Scientist: The target is 5'-phosphoribosyl-monophospho-decaprenol phosphatase from Actinomycetes.

Target sequence: MDVETRLLIILQRATGRPLGLASARGLSHAGEHAGAWLSVAALGAVADRERREDWVRAWVAVLVSHAASVVVKRLVRRVRPRHDAVTVHVQTPSRWSFPSSHAASTTTAAVVLAPLVGRWAFALPAMMAWSRMVLGVHYLTDVLSGAALGVTIGAASERCRTALQR

Starting binder sequence: SELKEEIKEKIKELKKYGKYLYLSKEFLELVDEIEKAFESGDKEELKKAVEKLQDFIDYFQLPGFYKPNGIVENILKKLD

A model of the two together, with the target as the first chain:
């Protein structure tokens, strides 16, 4: 049994009680196809006219991050965790595990939305990584690589934002 | 048999969810191939048809595919 599978078993035992699973499912649902993050950015673009361009840029960055993760999934084709001691608690829209789309889009969202909604956005990537692992659908390397992809896209978007401001 | 009835029920569920998908025409055509293979009684033909739908789901990874993907995985597990 490899180290990543052992980690999932430990994590499910430690935090996979009914309240933990309910929390993980809620977070996971919010991150489905980056839905919550895209919605927040869209609402900000409508409601916050002064910073509309920043909200639209955030929306685009999150969409790009999600799309990039889907493309990488089609190329890498890593199968999700399968082990008798690991329970799968949610359905997924494909069997491809690497990288985690939830981790990628949530991390991009944290990077691009933090200037708009506050630094507390940086708690979301860790919470999402936990959610996907305790639900049994991703390995640690899936969520870490997703976060890395997400940071890369988020940072590139932020460099464009600051370069264009005068 | 019980297995045959379970698979028949899952094919009906695939039709139910397929009606409301963005790519519903393409999806339902693949489900029709599954149903035809199921009615033929050829287990290998059925498995190949279900795997074809699985590949379609994996390629597009659309929001509506969560339940269909679960159904497809369950069918393939029962055929192994």
């Amino acid at each position: 049994m490899d180290v990543e599978t052992r980690l999932l078993i430990i994590l499910q035992r430690a935090t996979g009680r009914p309240l933990g699973l309910a929390s993980a499912r809620g977070l996971s649902h919010a991150g489905e196809h980056a839905g919550a993050w895209l919605s927040v950015a869209a609402l900000g673009a409508v409601a916050d006219r002064e910073r509309r361009e920043d909200w639209v840029r955030a929306w685009v960055a999150v969409l790009v991050s999600h799309a990039a993760s889907v493309v990488v999934k089609r190329l890498v084709r890593r199968v999700r965790p399968r082990h008798d001691a690991v329970t799968v608690h949610v359905q997924t829209p494909s069997r491809w595990s690497f990288p985690s789309s939830h981790a990628a889009s949530t991390t991009t969202a944290a990077v691009v939305l933090a200037p708009l909604v506050g630094r507390w956005a940086f708690a979301l990537p860790a919470m999402m990584a936990w959610s996907r692992m305790v639900l049994g659908v991703h390995y640690l390397t899936d969520v870490l690589s997703g976060a890395a992809l997400g940071v890369t896209i988020g940072a590139a978007s932020e460099r464009c934002r600051t370069a264009l401001q005068r | 048999s019980e297995l045959k009835e379970e698979i028949k029920e899952k094919i009906k569920e695939l039709k139910k969810y397929g009606k409301y998908l963005y790519l519903s025409k393409e999806f339902l055509e693949l489900v029709d191939e599954i149903e035809k293979a199921f009615e033929s009684g050829d287990k290998e033909e059925l498995k190949k048809a279900v795997e074809k739908l699985q590949d379609f789901i994996d390629y597009f990874q659309l929001p509506g595919f969560y339940k269909p993907n679960g159904i497809v995985e369950n069918i393939l597990k029962k055929l192994d």

Colleague: All structures and binding outcomes here come from computational prediction, with nothing measured experimentally.

Scientist: What happens when the binder takes Gln54Arg and Gly70Ser?

Colleague: The modelled interaction gets stronger, and this becomes the template, the design that further mutations build on. In binder helix 3, Gln54 hydrogen-bonds to target Arg95, whereas Arg54 just lies against it, despite their like charges. In helix 4, Ser70 rests on target Gln91, which glycine hardly reaches. Binder Gln61 also gains contact with target Val70. The added contacts may help, but neither mutation can be credited separately.

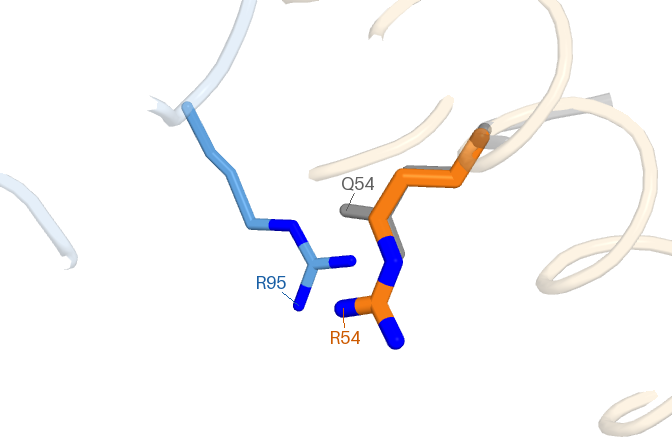
Gln54Arg beside target Arg95, with the old side chain gray, the new one orange and target residues blue. In every panel, a dashed line is a polar contact in that particular model; the text follows the consensus of the predictions, so the two can differ.

Scientist: How about Arg54Trp with Asp58Gly?

Colleague: The calculation strongly disfavors the pair, so the template stays. In the template, Asp58 of helix 3 sits against the target loop at Ser94, Arg95 and Trp96, forming a salt bridge to Arg95 and a hydrogen bond to its backbone. Glycine can supply neither side-chain bond, though the bulky tryptophan could also matter. The variant has no reliable pose to inspect.

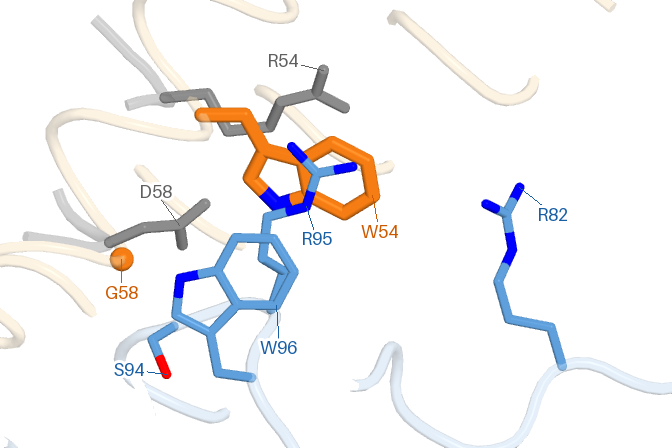
Asp58Gly and Arg54Trp with target Arg82, Ser94, Arg95 and Trp96.

Scientist: What does Tyr66Ser do in helix 4?

Colleague: It is favored by the calculation and becomes the template. Tyrosine touches target Glu32, His33, Gln91, Thr92 and Pro93 and hydrogen-bonds to His33. Serine keeps only Gln91 and Thr92, and binder Gln61 loses its backbone hydrogen bond to His33. Those losses don't explain a gain, though perhaps a small side chain fits more easily beside the target loop.

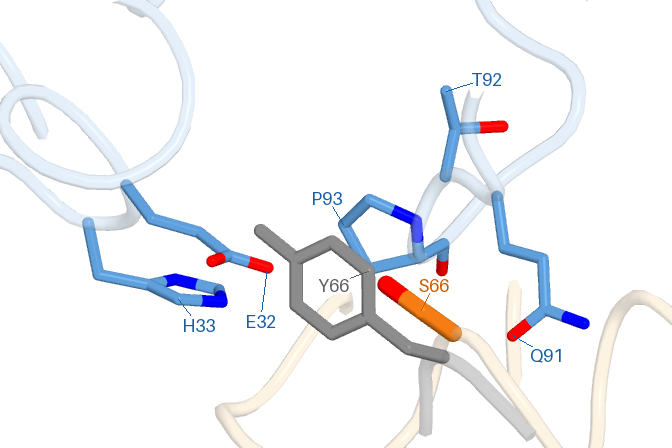
Tyr66Ser with target Glu32, His33, Gln91, Thr92 and Pro93.

Scientist: And Arg54Met together with Asp55Asn?

Colleague: The modelled interaction gets weaker, and both are dropped. Met54 still leans on target Arg95, without the like charge, while the salt bridge from binder position 55 to Arg95 becomes a hydrogen bond. Losing that charge pairing could cost something, but this step cannot separate the two effects.

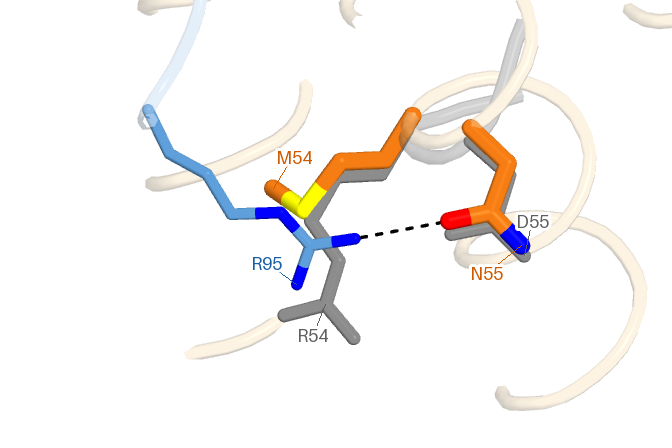
Arg54Met and Asp55Asn beside target Arg95.

Scientist: What comes of Pro63Gln and Glu73Arg?

Colleague: They are heavily disfavored by the calculation, so we keep the template. Pro63, in the binder loop between helices 3 and 4, rests on target His33, and Glu73 in helix 4 only grazes target Arg95. The variant cannot be placed with confidence. Removing proline may loosen the loop, or the new positive charge may repel Arg95.

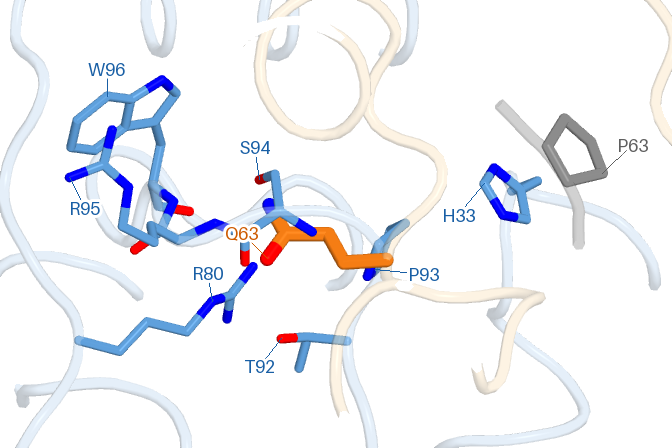
Pro63Gln laid onto the template's pose, with target residues including His33, Pro93 and Arg95.

Scientist: Suppose that same binder loop gets Gln61Tyr?

Colleague: The modelled interaction is essentially unchanged, and Gln61 stays. Glutamine contacts target Val70 and hydrogen-bonds to Ser94. Tyrosine gives up that bond but spreads across target His33, Pro93 and Ser94 in loops, and His66, Val70, Lys73 and Ser101 in helices. The broader packing may simply offset the lost bond.

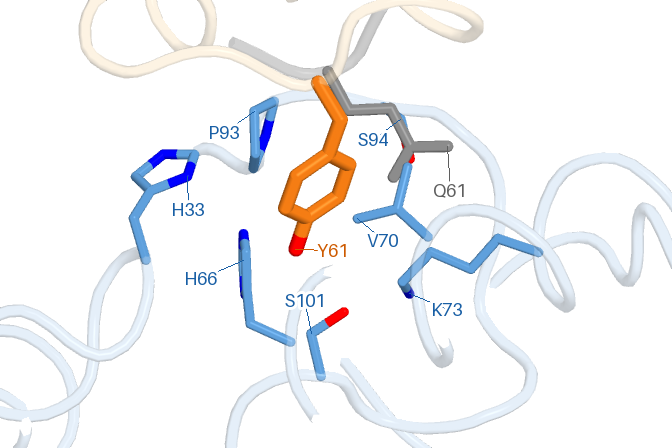
Gln61Tyr among target His33, His66, Val70, Lys73, Pro93, Ser94 and Ser101.

Scientist: How does Asp58Tyr fare?

Colleague: The modelled interaction gets much weaker, and the template stands. Aspartate's salt bridge and backbone hydrogen bond to target Arg95 suit a short, charged group, and tyrosine is large and neutral. With no trustworthy pose, I can't tell whether bulk or charge matters more.

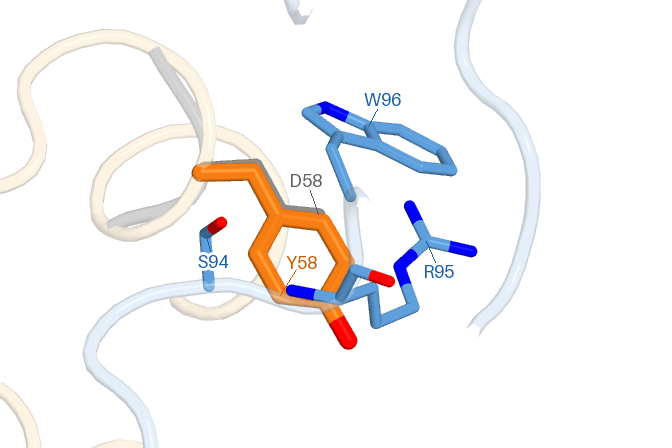
Asp58Tyr laid onto the template's pose, with target Ser94, Arg95 and Trp96.

Scientist: And Asp58Asn?

Colleague: That too is sharply disfavored by the calculation and set aside, again without a dependable pose. Asparagine is nearly aspartate's size and can still form hydrogen bonds, but it has no charge. This suggests that the negative carboxylate facing target Arg95 is what matters, which also fits the glycine and tyrosine results.

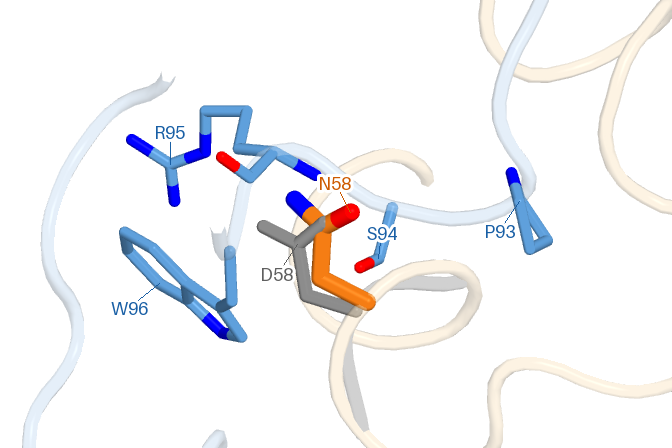
Asp58Asn laid onto the template's pose, with target Pro93, Ser94, Arg95 and Trp96.

Scientist: What about Val31Leu with Asn74Ala?

Colleague: The modelled interaction weakens, so neither is kept. Binder positions 31, in helix 2, and 74, in helix 4, have no persistent contact with the target before or after. The contacts offer no explanation, though an effect on the binder's own fold is possible.

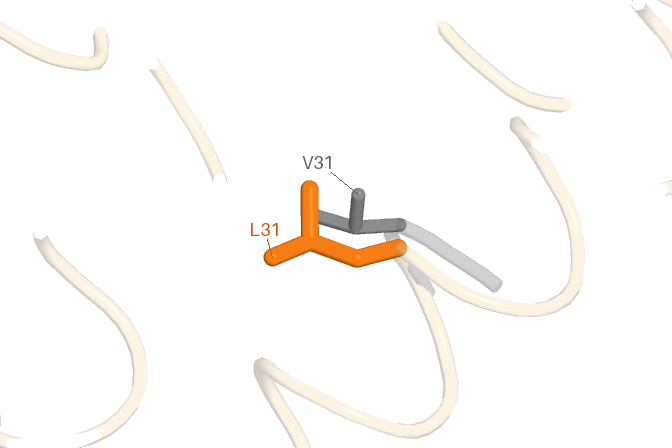
Val31Leu in the binder, with no target residue near enough to be drawn.

Scientist: Where do Arg54Pro and Phe65Tyr lead?

Colleague: To a far weaker modelled interaction, leaving the template as it is. There, Arg54 lies against target Arg95, and Phe65 of helix 4 against target Pro93. The variant's pose is too uncertain to read. Proline could distort helix 3, which carries Asp58, or tyrosine's hydroxyl could fit poorly.

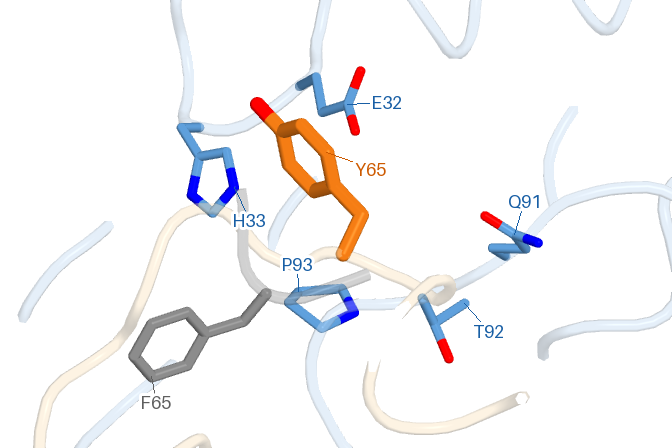
Phe65Tyr laid onto the template's pose, with target Glu32, His33, Gln91, Thr92 and Pro93.

Scientist: What if Gln61Tyr is combined with Ile57Met?

Colleague: The calculation favors this pair, and it becomes the template. Tyr61 again trades glutamine's hydrogen bond for broad packing. In helix 3, Ile57 just brushes target Pro93, and Met57 brushes Ser94 as well. Since Gln61Tyr alone changes little, methionine appears to make the difference, at least alongside tyrosine. Such light contacts hardly explain why, but its flexible side chain may accommodate the ring.

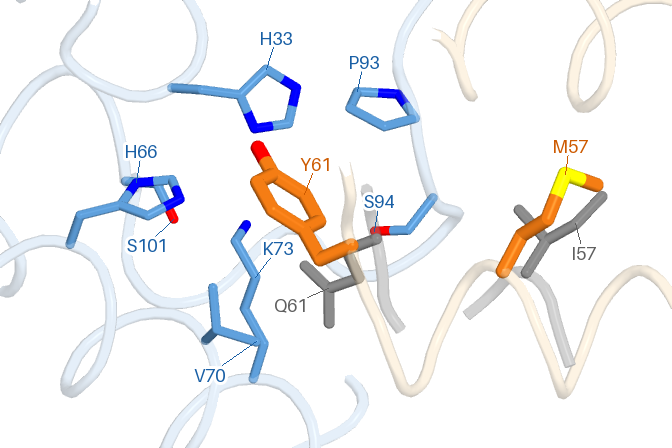
Gln61Tyr and Ile57Met with target His33, His66, Val70, Lys73, Pro93, Ser94 and Ser101.

Scientist: From there, how do Tyr61Leu and Lys67Glu do?

Colleague: The modelled interaction becomes much weaker, and we discard them. Leu61 retains target Val70, Lys73, Pro93 and Ser94 but loses His33, His66 and Ser101. Position 67 in binder helix 4 skims target Gln91 with either side chain. The contacts point toward leucine, although this step alone cannot establish that.

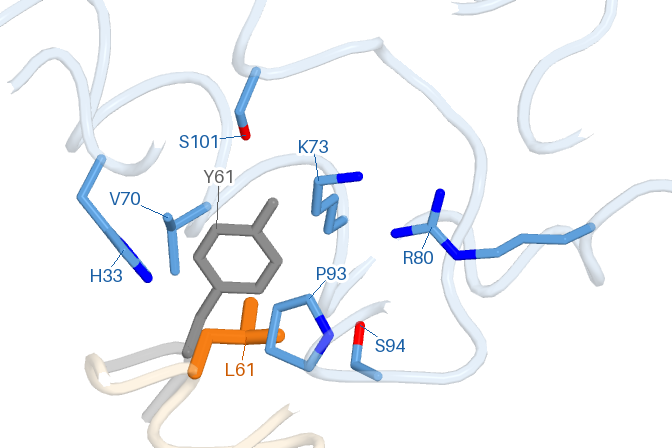
Tyr61Leu with target residues including His33, Val70, Lys73, Pro93, Ser94 and Ser101.

Scientist: And Lys67Glu by itself?

Colleague: The calculation is about indifferent, so Lys67 remains. Both side chains only skim the uncharged target Gln91, which may be why reversing the charge matters little. That implicates Tyr61Leu in the previous step. Leucine perhaps offers neither tyrosine's reach nor glutamine's hydrogen bond.

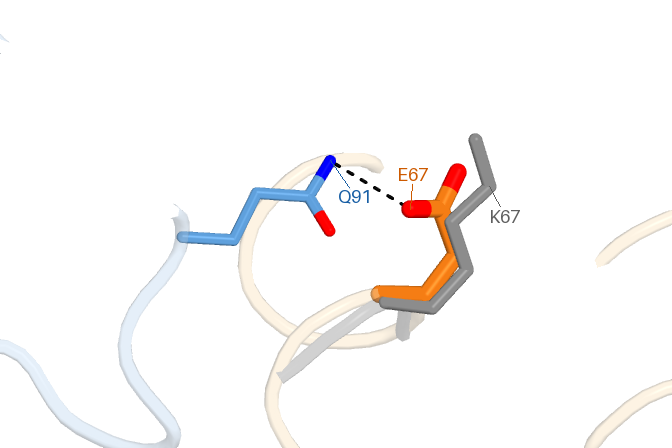
Lys67Glu beside target Gln91.

Scientist: What is the effect of Asp55Asn with Tyr59Trp?

Colleague: The modelled interaction holds about level, and the template is retained. Asn55 again replaces the salt bridge to target Arg95 with a hydrogen bond. In helix 3, Trp59 lies against target Arg74 as tyrosine does and keeps a backbone hydrogen bond with it. Unless the mutations offset each other, both are tolerated, so charge seems less critical at binder position 55 than at 58.

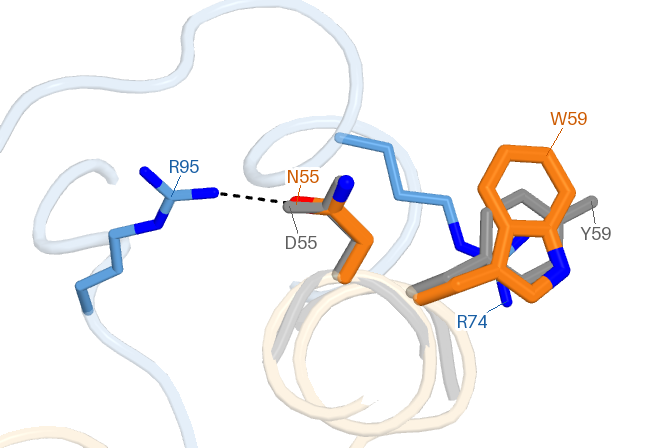
Tyr59Trp and Asp55Asn with target Arg74 and Arg95.

Scientist: How does Phe65Leu turn out?

Colleague: It is disfavored by the calculation, and Phe65 stays. Both side chains touch target Pro93, so the contact partner doesn't account for the difference. A flat aromatic face often stacks well against a proline ring, and branched leucine may make a poorer match.

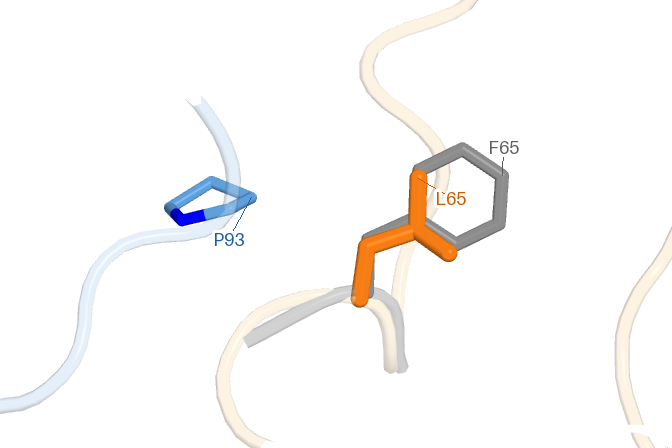
Phe65Leu beside target Pro93.

Scientist: And Asp58Asn paired with Ser66Leu?

Colleague: The modelled interaction is far weaker, and neither mutation is adopted. The template's Asp58 pairs with target Arg95 and its Ser66 touches target Gln91 and Thr92, but the variant yields no credible pose. Asp58Asn alone has a similar effect on an earlier template, so we learn little about leucine here.

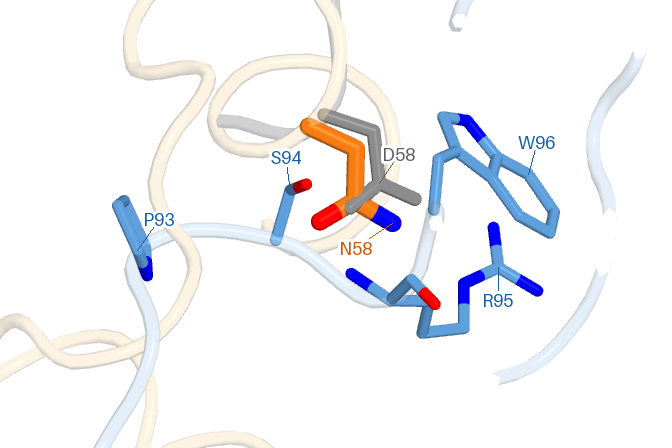
Asp58Asn laid onto the template's pose, with target Pro93, Ser94, Arg95 and Trp96.

Scientist: Which design comes out best overall?

Colleague: The template carrying Gln54Arg, Ile57Met, Gln61Tyr, Tyr66Ser and Gly70Ser. Its modelled interaction is much stronger than the starting binder's, and its interface is predicted with confidence.

Final binder sequence: SELKEEIKEKIKELKKYGKYLYLSKEFLELVDEIEKAFESGDKEELKKAVEKLRDFMDYFYLPGFSKPNSIVENILKKLD

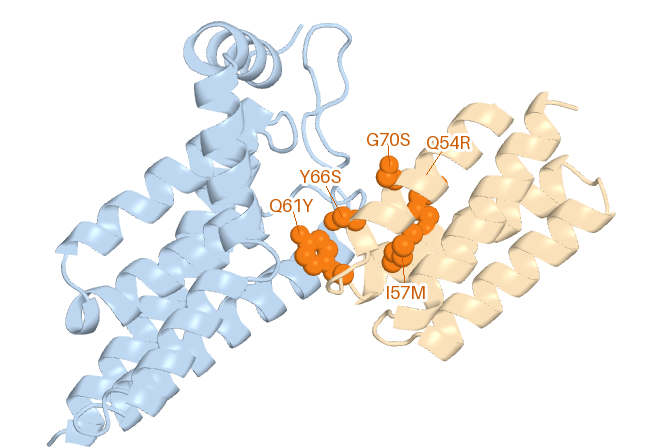
The whole final complex, with the target pale blue, the binder pale orange and side chains that differ from the start as orange spheres.

Scientist: So what does this target want from a binder?

Colleague: The predictions favor a close fit along the target loop from Gln91 to Trp96. The clearest preference is for aspartate at binder position 58, engaging both the side chain and backbone of target Arg95. Binder Asp55 adds another salt bridge but seems more replaceable.

Aromatic side chains suit binder positions 65, where phenylalanine meets target Pro93, and 59, where tyrosine or tryptophan meets target Arg74. Tyrosine at 61 bridges the target's loops and helices, and is favored when paired with Met57. At 66, small serine is preferred to tyrosine. Binder Asn69 hydrogen-bonds to the backbone of target Thr92 and binder Pro63 rests on target His33, though neither is varied alone. Binder Ser70, which hydrogen-bonds to target Gln91 in the final design, is favored jointly with Arg54.

The calculation argues against removing the charge at binder position 58, against leucine at 65 and probably against leucine at 61. Proline within helix 3 and loss of Pro63 call for caution, although both appear only in paired mutations.